Side-chain swaps in a nanobody modelled against a DUF7344 domain-containing protein

The target was a DUF7344 domain-containing protein, represented by this sequence: MYEGIQGSQQDGHRIDELYEVLAHRRRRFVLYELYERDSHVSVSELVDALFAWEHRAGDEQTTRESIRASLVRSHLPRMERAGIVNYDAEANTVSLAPGESQTKQIRDLAISHARR

The starting nanobody, numbered sequentially along its chain, was: QVQLQESGGGLVQPGGSLRLSCAASGFTIEGFIMGWFRQAPGKEREFVAASRGYSGRTNYADSVKGRFTISTDNAKNTVYLQMNSLNSGDTAVYYCAAAVFLSVRKFTPSSVDYWGQGTQVTVSS

Folding the sequences together gives this model.
Amino acid sequence: MYEGIQGSQQDGHRIDELYEVLAHRRRRFVLYELYERDSHVSVSELVDALFAWEHRAGDEQTTRESIRASLVRSHLPRMERAGIVNYDAEANTVSLAPGESQTKQIRDLAISHARR
Amino acid sequence: QVQLQESGGGLVQPGGSLRLSCAASGFTIEGFIMGWFRQAPGKEREFVAASRGYSGRTNYADSVKGRFTISTDNAKNTVYLQMNSLNSGDTAVYYCAAAVFLSVRKFTPSSVDYWGQGTQVTVSS
């Protein structure tokens, strides 16, 4: 009952945490932009990119202000807590945090969420 | 299951045109880098073109710039390669490819998450 489960529970909990963080499409999009640019990206640049993306997809009700609020108050803190990004709230910049092994795991989970 | 299915290959005369299609199923292409590689007999698989559909960012191999155009139709979940001014050096099997979490400038065979089965393009003299 107690043997060998603790390591499996920690791995399962981490995978579940990453899966939940990647469930929101805006959080996946932030990763797409960070990998595309391969550098520190300002919050304002992410807001502009998300706005353009969502309006191209037909979301007429989205505003830059609502995107910024969601990034600053919810998405970026969640992604930082999960170890996926470095979010510098003072500088308003974001960069990638994951190592090589975590990157593969994150890719697999993002692909899983893209399936419909 | 995830699949990439190419079509539109065939035999064409030098100077001719072809349009390749790659229909994706099992995932939505919008957030992915979609692209094309090709492999001639006895050669390594080489990059041709890449696109990130939501942003319009593209990258092309030098050998095809100005002749080939990659495009996407997110509603049809399909990526295209328009090939103009074909020559014998373009004869190859063309593979559709998809990757997440890359730049269009870093799209290499080792970074690809999904491959298509390939479609033959033959430019005959």
């Amino acid at each position: 009952m107690y043997e060998g489960i603790q390591g499996s529970q920690q791995d399962g909990h981490r995978i579940d945490e990453l899966y939940e963080v990647l469930a929101h499409r805006r959080r996946r999009f932030v990763l797409y932009e960070l990998y595309e640019r391969d550098s520190h990206v300002s919050v304002s640049e992410l807001v502009d990119a998300l706005f353009a993306w969502e309006h191209r997809a037909g979301d007429e009700q989205t505003t830059r202000e609502s995107i910024r609020a969601s990034l600053v108050r919810s998405h970026l803190p969640r992604m930082e807590r999960a170890g996926i990004v470095n979010y510098d709230a003072e500088a308003n910049t974001v960069s990638l945090a994951p190592g090589e092994s975590q990157t593969k795991q994150i890719r697999d989970l993002a692909i899983s969420h893209a399936r419909r | 299951q995830v699949q990439l299915q190419e079509s539109g290959g065939g035999l064409v005369q030098p100077g001719g045109s072809l349009r390749l299609s790659c229909a994706a199923s099992g995932f939505t292409i919008e957030g992915f880098i979609m692209g094309w590689f090709r492999q001639a007999p006895g050669k390594e698989r080489e990059f041709v073109a890449a696109s990130r559909g939501y942003s319009g960012r593209t990258n092309y191999a030098d050998s095809v710039k100005g002749r080939f155009t990659i495009s996407t139709d997110n509603a049809k979940n399909t990526v295209y390669l328009q090939m103009n001014s074909l020559n014998s050096g373009d004869t190859a099997v063309y593979y559709c490819a998809a990757a997440v979490f890359l730049s269009v400038r870093k799209f290499t065979p080792s970074s690809v998450d999904y491959w298509g089965q390939g479609t033959q393009v033959t430019v005959s003299s």

All structures and outcomes below were computed rather than measured, and remain plausible but untested predictions.

The first design swapped binder Glu30 to Asp in CDR1 and Val100 to Ile in CDR3, and came out ahead of the starting nanobody in the prediction. Asp30 kept the hydrogen bond and packing with target Trp53, while Ile100 lay against target Tyr32, Arg107 and Ile111, as valine had. Its extra carbon may have filled that space better, although the two swaps were not separated. This design became the parent, the basis for further swaps and comparisons.

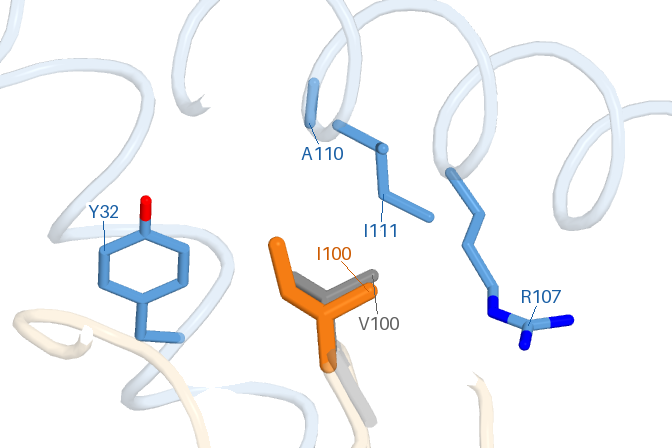
Val100 to Ile beside target Tyr32, Arg107 and Ile111, with the old side chain gray, the new one orange and target residues blue. Here and below, any dashes link polar atoms that lie close in one sampled model; only those that persist from model to model count as bonds in the text.

Changing Gly26 to Ser, Tyr54 to Phe and Ser103 to Tyr made predicted binding much weaker. The model could not place this nanobody reliably. In the parent, Tyr54 in CDR2 had hydrogen-bonded to target Glu33, and Ser103 in CDR3 to target Glu36, so removing one hydroxyl and displacing the other may have been costly.

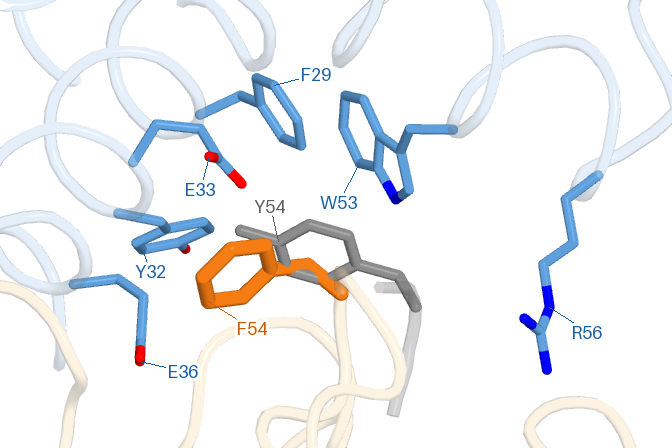
Tyr54 to Phe, overlaid on the parent's pose, near target Phe29, Glu33 and Trp53.

With Tyr54 to Val, Ile100 to Met and Asp113 to Glu, predicted binding was essentially unchanged, and the parent was retained. Val54 lost target Glu33 but still touched Phe29 and Trp53. Met100 traded target Arg107 and Ile111 for Ala110, while Glu113 kept the salt bridge to Arg107 and reached Ile111. Gains and losses may have cancelled.

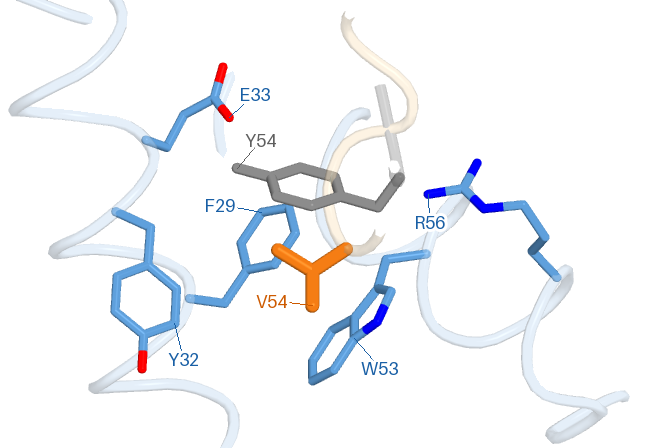
Tyr54 to Val among target Phe29, Glu33, Trp53 and Arg56.

A design combining Arg52 to Lys, Phe101 to Ile and Val104 to Asn was predicted to bind more weakly. Lys52 preserved the salt bridge to target Glu36, but position 104 lost its backbone hydrogen bond to that residue. Phe101 in CDR3 had occupied a largely hydrophobic pocket formed by target Leu31, Tyr32, Tyr35, Ile106, Arg107 and Ala110. Isoleucine, which branches close to the backbone, reached only Tyr32, probably leaving the pocket underfilled.

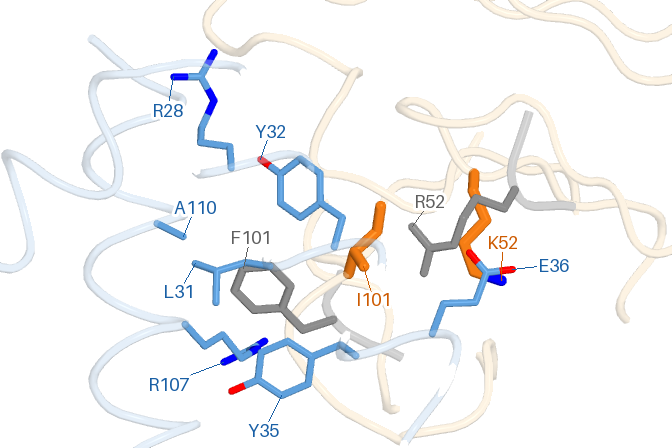
Phe101 to Ile and Arg52 to Lys, with target Leu31, Tyr32, Tyr35 and Glu36.

Swapping Phe27 to Tyr and Phe101 to Tyr put the design far behind in the prediction. Tyr27 in CDR1 settled against target Ala114, but Tyr101 retained only Arg107 of the target pocket. Burying a hydroxyl without a partner is unfavorable, which could explain the lost packing.

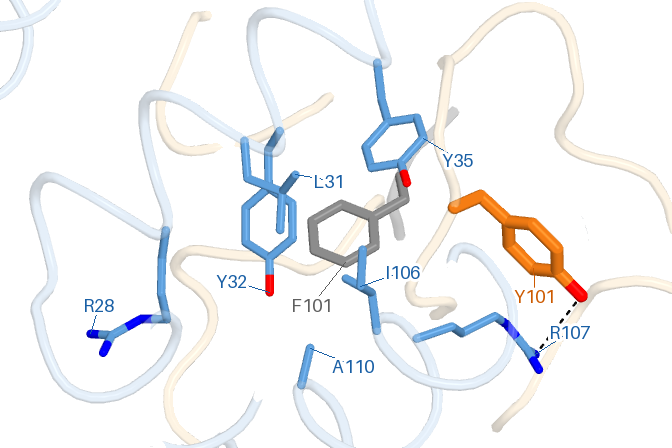
Phe101 to Tyr near target Leu31, Tyr32, Tyr35 and Arg107.

The next design carried Phe101 to Leu, Lys106 to Arg and Phe107 to Leu, all in CDR3, and was predicted to bind more tightly. Leu101 kept the pocket contacts except target Ala110, which neighboring Ile100 picked up along with a backbone hydrogen bond to target Arg107. Binder Arg106 maintained the salt bridge to target Asp38, and binder position 107 made no lasting contact before or after. Leucine at 101 may have let the loop seat more closely. All three swaps passed into the new parent.

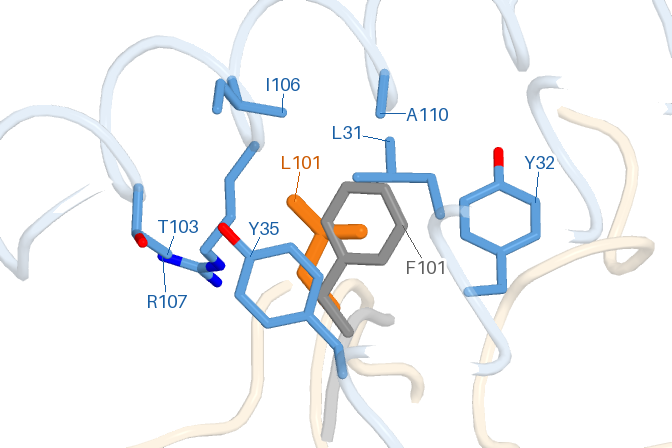
Phe101 to Leu among target Leu31, Tyr32, Tyr35, Ile106 and Arg107.

Thr28 to Asn, Ile100 to Pro and Leu101 to Phe together weakened predicted binding sharply. Asn28 added a hydrogen bond to the backbone of target Arg116, but the nanobody shifted. Pro100 touched only target Ile111, and Phe101 lost target Leu31, Ile106 and Arg107. Proline restricts the backbone and lacks an amide hydrogen, so it may have distorted the loop.

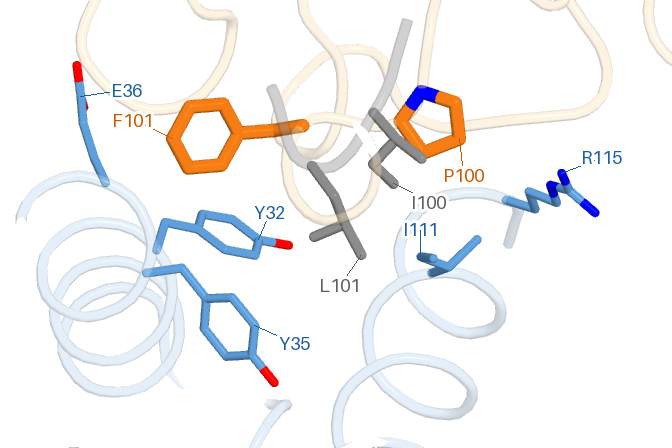
Leu101 to Phe and Ile100 to Pro, with the parent overlaid on the new pose, near target Tyr32, Tyr35 and Ile111.

The design with Tyr54 to Phe, Ser103 to His and Tyr114 to Arg fell far behind in the prediction. No dependable pose emerged, leaving the cause uncertain. The swaps could have disturbed the hydrogen bond from Ser103 to target Glu36, or the packing of binder Tyr114 against target Ile111.

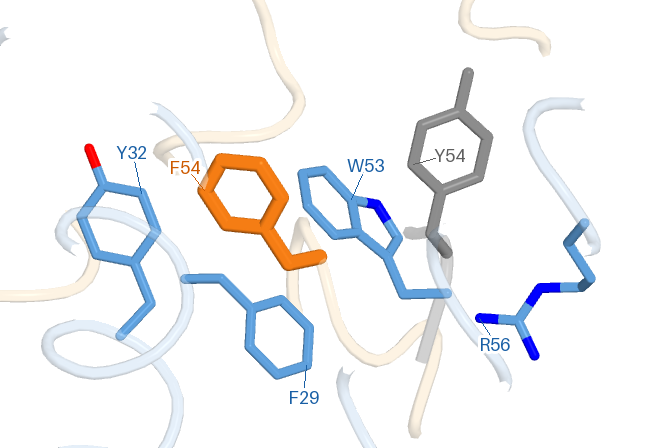
Tyr54 to Phe, superimposed on the parent's pose, beside target Phe29, Tyr32, Trp53 and Arg56.

Returning Ile100 to Val and Leu101 to Phe gave much weaker predicted binding. Val100 lost target Ala110 and the backbone hydrogen bond to Arg107, although Phe101 contacted the whole pocket. These modest differences hardly explained the size of the drop, but the result supported isoleucine and leucine as a pair.

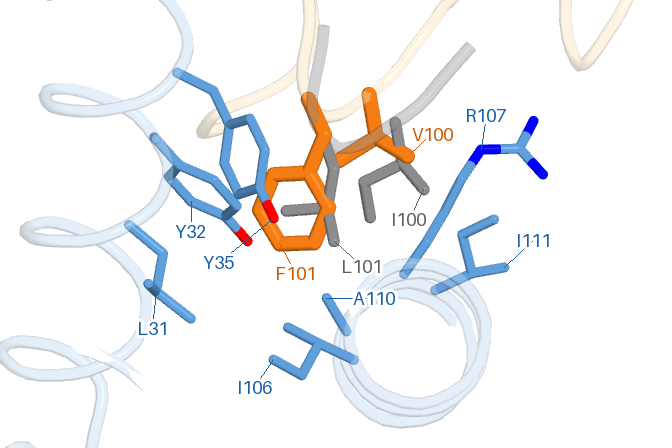
Leu101 to Phe and Ile100 to Val against target Tyr32, Tyr35, Arg107 and Ile111.

When Gly31 was changed to Asp and Leu102 to Val, predicted binding was stronger. Glycine in CDR1 had only grazed target Tyr32, whereas Asp31 hydrogen-bonded to it and rested against both it and target Ala114. Binder Asp30 gained contacts with target Trp53 and a salt bridge to Arg56, although binder Thr28 and Tyr54 lost backbone hydrogen bonds. Position 102 stayed peripheral, making Asp31 the likelier contributor. The design became the parent.

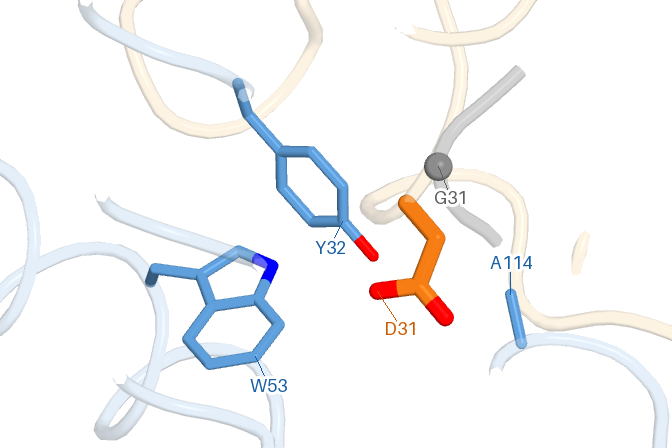
Gly31 to Asp beside target Tyr32, Trp53 and Ala114.

Gly26 to Ala with Arg106 to Tyr came out about level in the prediction, and neither swap was kept. Ala26 preserved a backbone hydrogen bond to target Arg116. Tyr106 gave up the salt bridge to target Asp38, perhaps offset by new hydrogen bonds from binder Ser103 and Arg105 to the backbone of target Glu36.

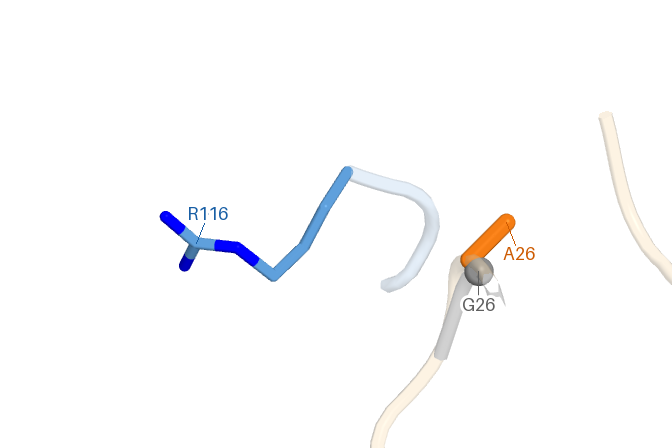
Gly26 to Ala next to target Arg116.

A design bearing Asp31 to Leu, Tyr54 to Asn and Asp113 to Tyr was predicted to bind far more weakly. The swaps removed, respectively, hydrogen bonds to target Tyr32 and Glu33 and the salt bridge to Arg107. Binder Asp30 also lost its salt bridge to target Arg56. New contacts, including a hydrogen bond from Tyr113 to target Asp108, apparently could not replace these polar pairings.

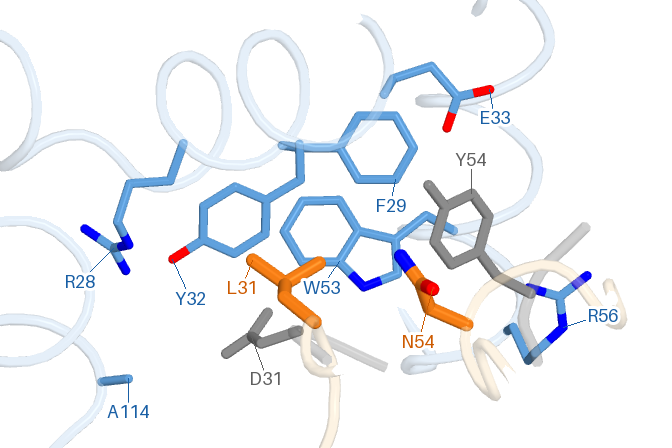
Tyr54 to Asn and Asp31 to Leu near target Tyr32, Glu33, Trp53 and Arg56.

After the swaps Tyr54 to Arg and Ile100 to Leu, predicted binding was much weaker. Arg54 lay against the target's aromatic residues but, despite its charge, formed no salt bridge with Glu33. Leu100 lost target Tyr32 and the backbone hydrogen bond to Arg107. Binder Asp30 and Asp31 also lost polar contacts, suggesting that the disturbance spread to CDR1.

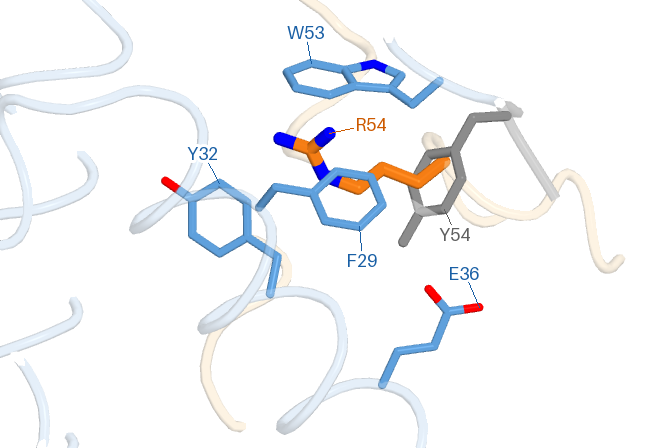
Tyr54 to Arg, with the parent overlaid on the new pose, near target Phe29, Tyr32, Glu36 and Trp53.

Combining Leu101 to His, Ser103 to Thr and Tyr114 to Leu left the design far behind in the prediction. Its position on the target was too uncertain to interpret. Polar histidine plausibly suited the hydrophobic pocket poorly, though the other swaps may have contributed.

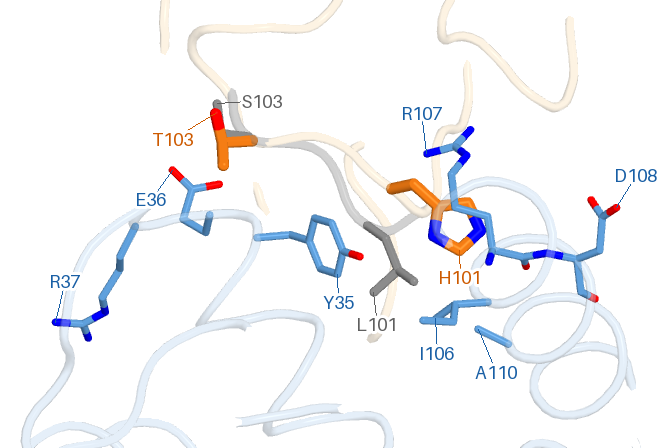
Leu101 to His and Ser103 to Thr, placed on the parent's pose, with target Tyr35, Glu36, Ile106 and Arg107.

Reverting Asp31 to Gly, Leu101 to Phe and Val102 to Leu greatly weakened predicted binding. Gly31 lost the hydrogen bond to target Tyr32, and binder Asp30 its salt bridge to target Arg56. Phe101 touched the same residues as leucine, so the contacts pointed to CDR1, although every design that restored this phenylalanine had fallen far behind.

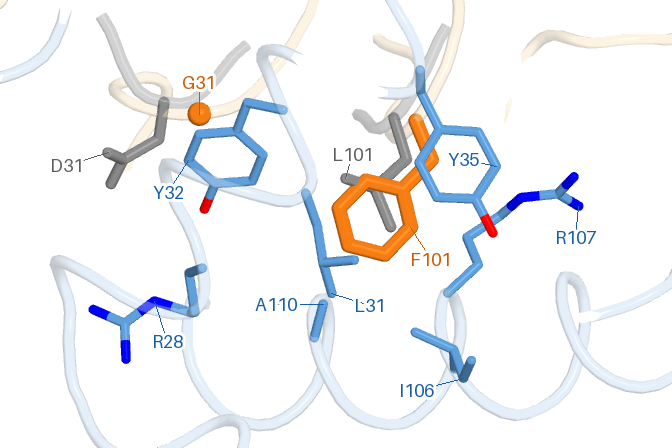
Leu101 to Phe and Asp31 to Gly, with target Leu31, Tyr32, Tyr35 and Arg107.

The best design overall carried Glu30 to Asp, Gly31 to Asp, Val100 to Ile, Phe101 to Leu, Leu102 to Val, Lys106 to Arg and Phe107 to Leu. It was predicted to bind far more tightly than the starting nanobody, through a confidently modelled interface.

Its sequence was: QVQLQESGGGLVQPGGSLRLSCAASGFTIDDFIMGWFRQAPGKEREFVAASRGYSGRTNYADSVKGRFTISTDNAKNTVYLQMNSLNSGDTAVYYCAAAILVSVRRLTPSSVDYWGQGTQVTVSS

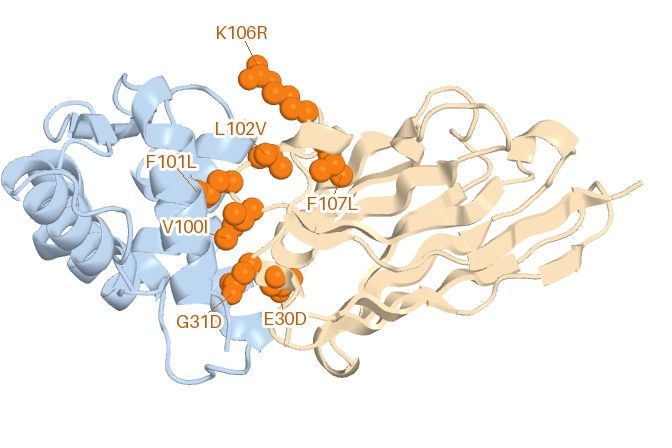
The whole final complex, with the target pale blue, the binder pale orange and side chains that differ from the start as orange spheres.

Because swaps were always made in groups, preferences at single positions remained inferences. The predictions favored aliphatic side chains at binder positions 100 and 101, specifically isoleucine and leucine, against the target's helical surface around Tyr32, Tyr35, Arg107 and Ile111. Around this core they favored complementary polar groups: aspartates at 30, 31 and 113 facing target Arg56, Tyr32 and Arg107, and arginines at 52, 57 and 106 facing target Glu36, Glu33 and Asp38, although the charge at 106 appeared replaceable. Tyr54 combined aromatic packing with a hydrogen bond to target Glu33, and valine was the only alternative seen in a design that held level. The predictions argued against aromatic, polar or beta-branched residues at 101, against proline, valine or leucine at 100, against trading the aspartates for hydrophobic bulk and, less certainly, against enlarging Ser103.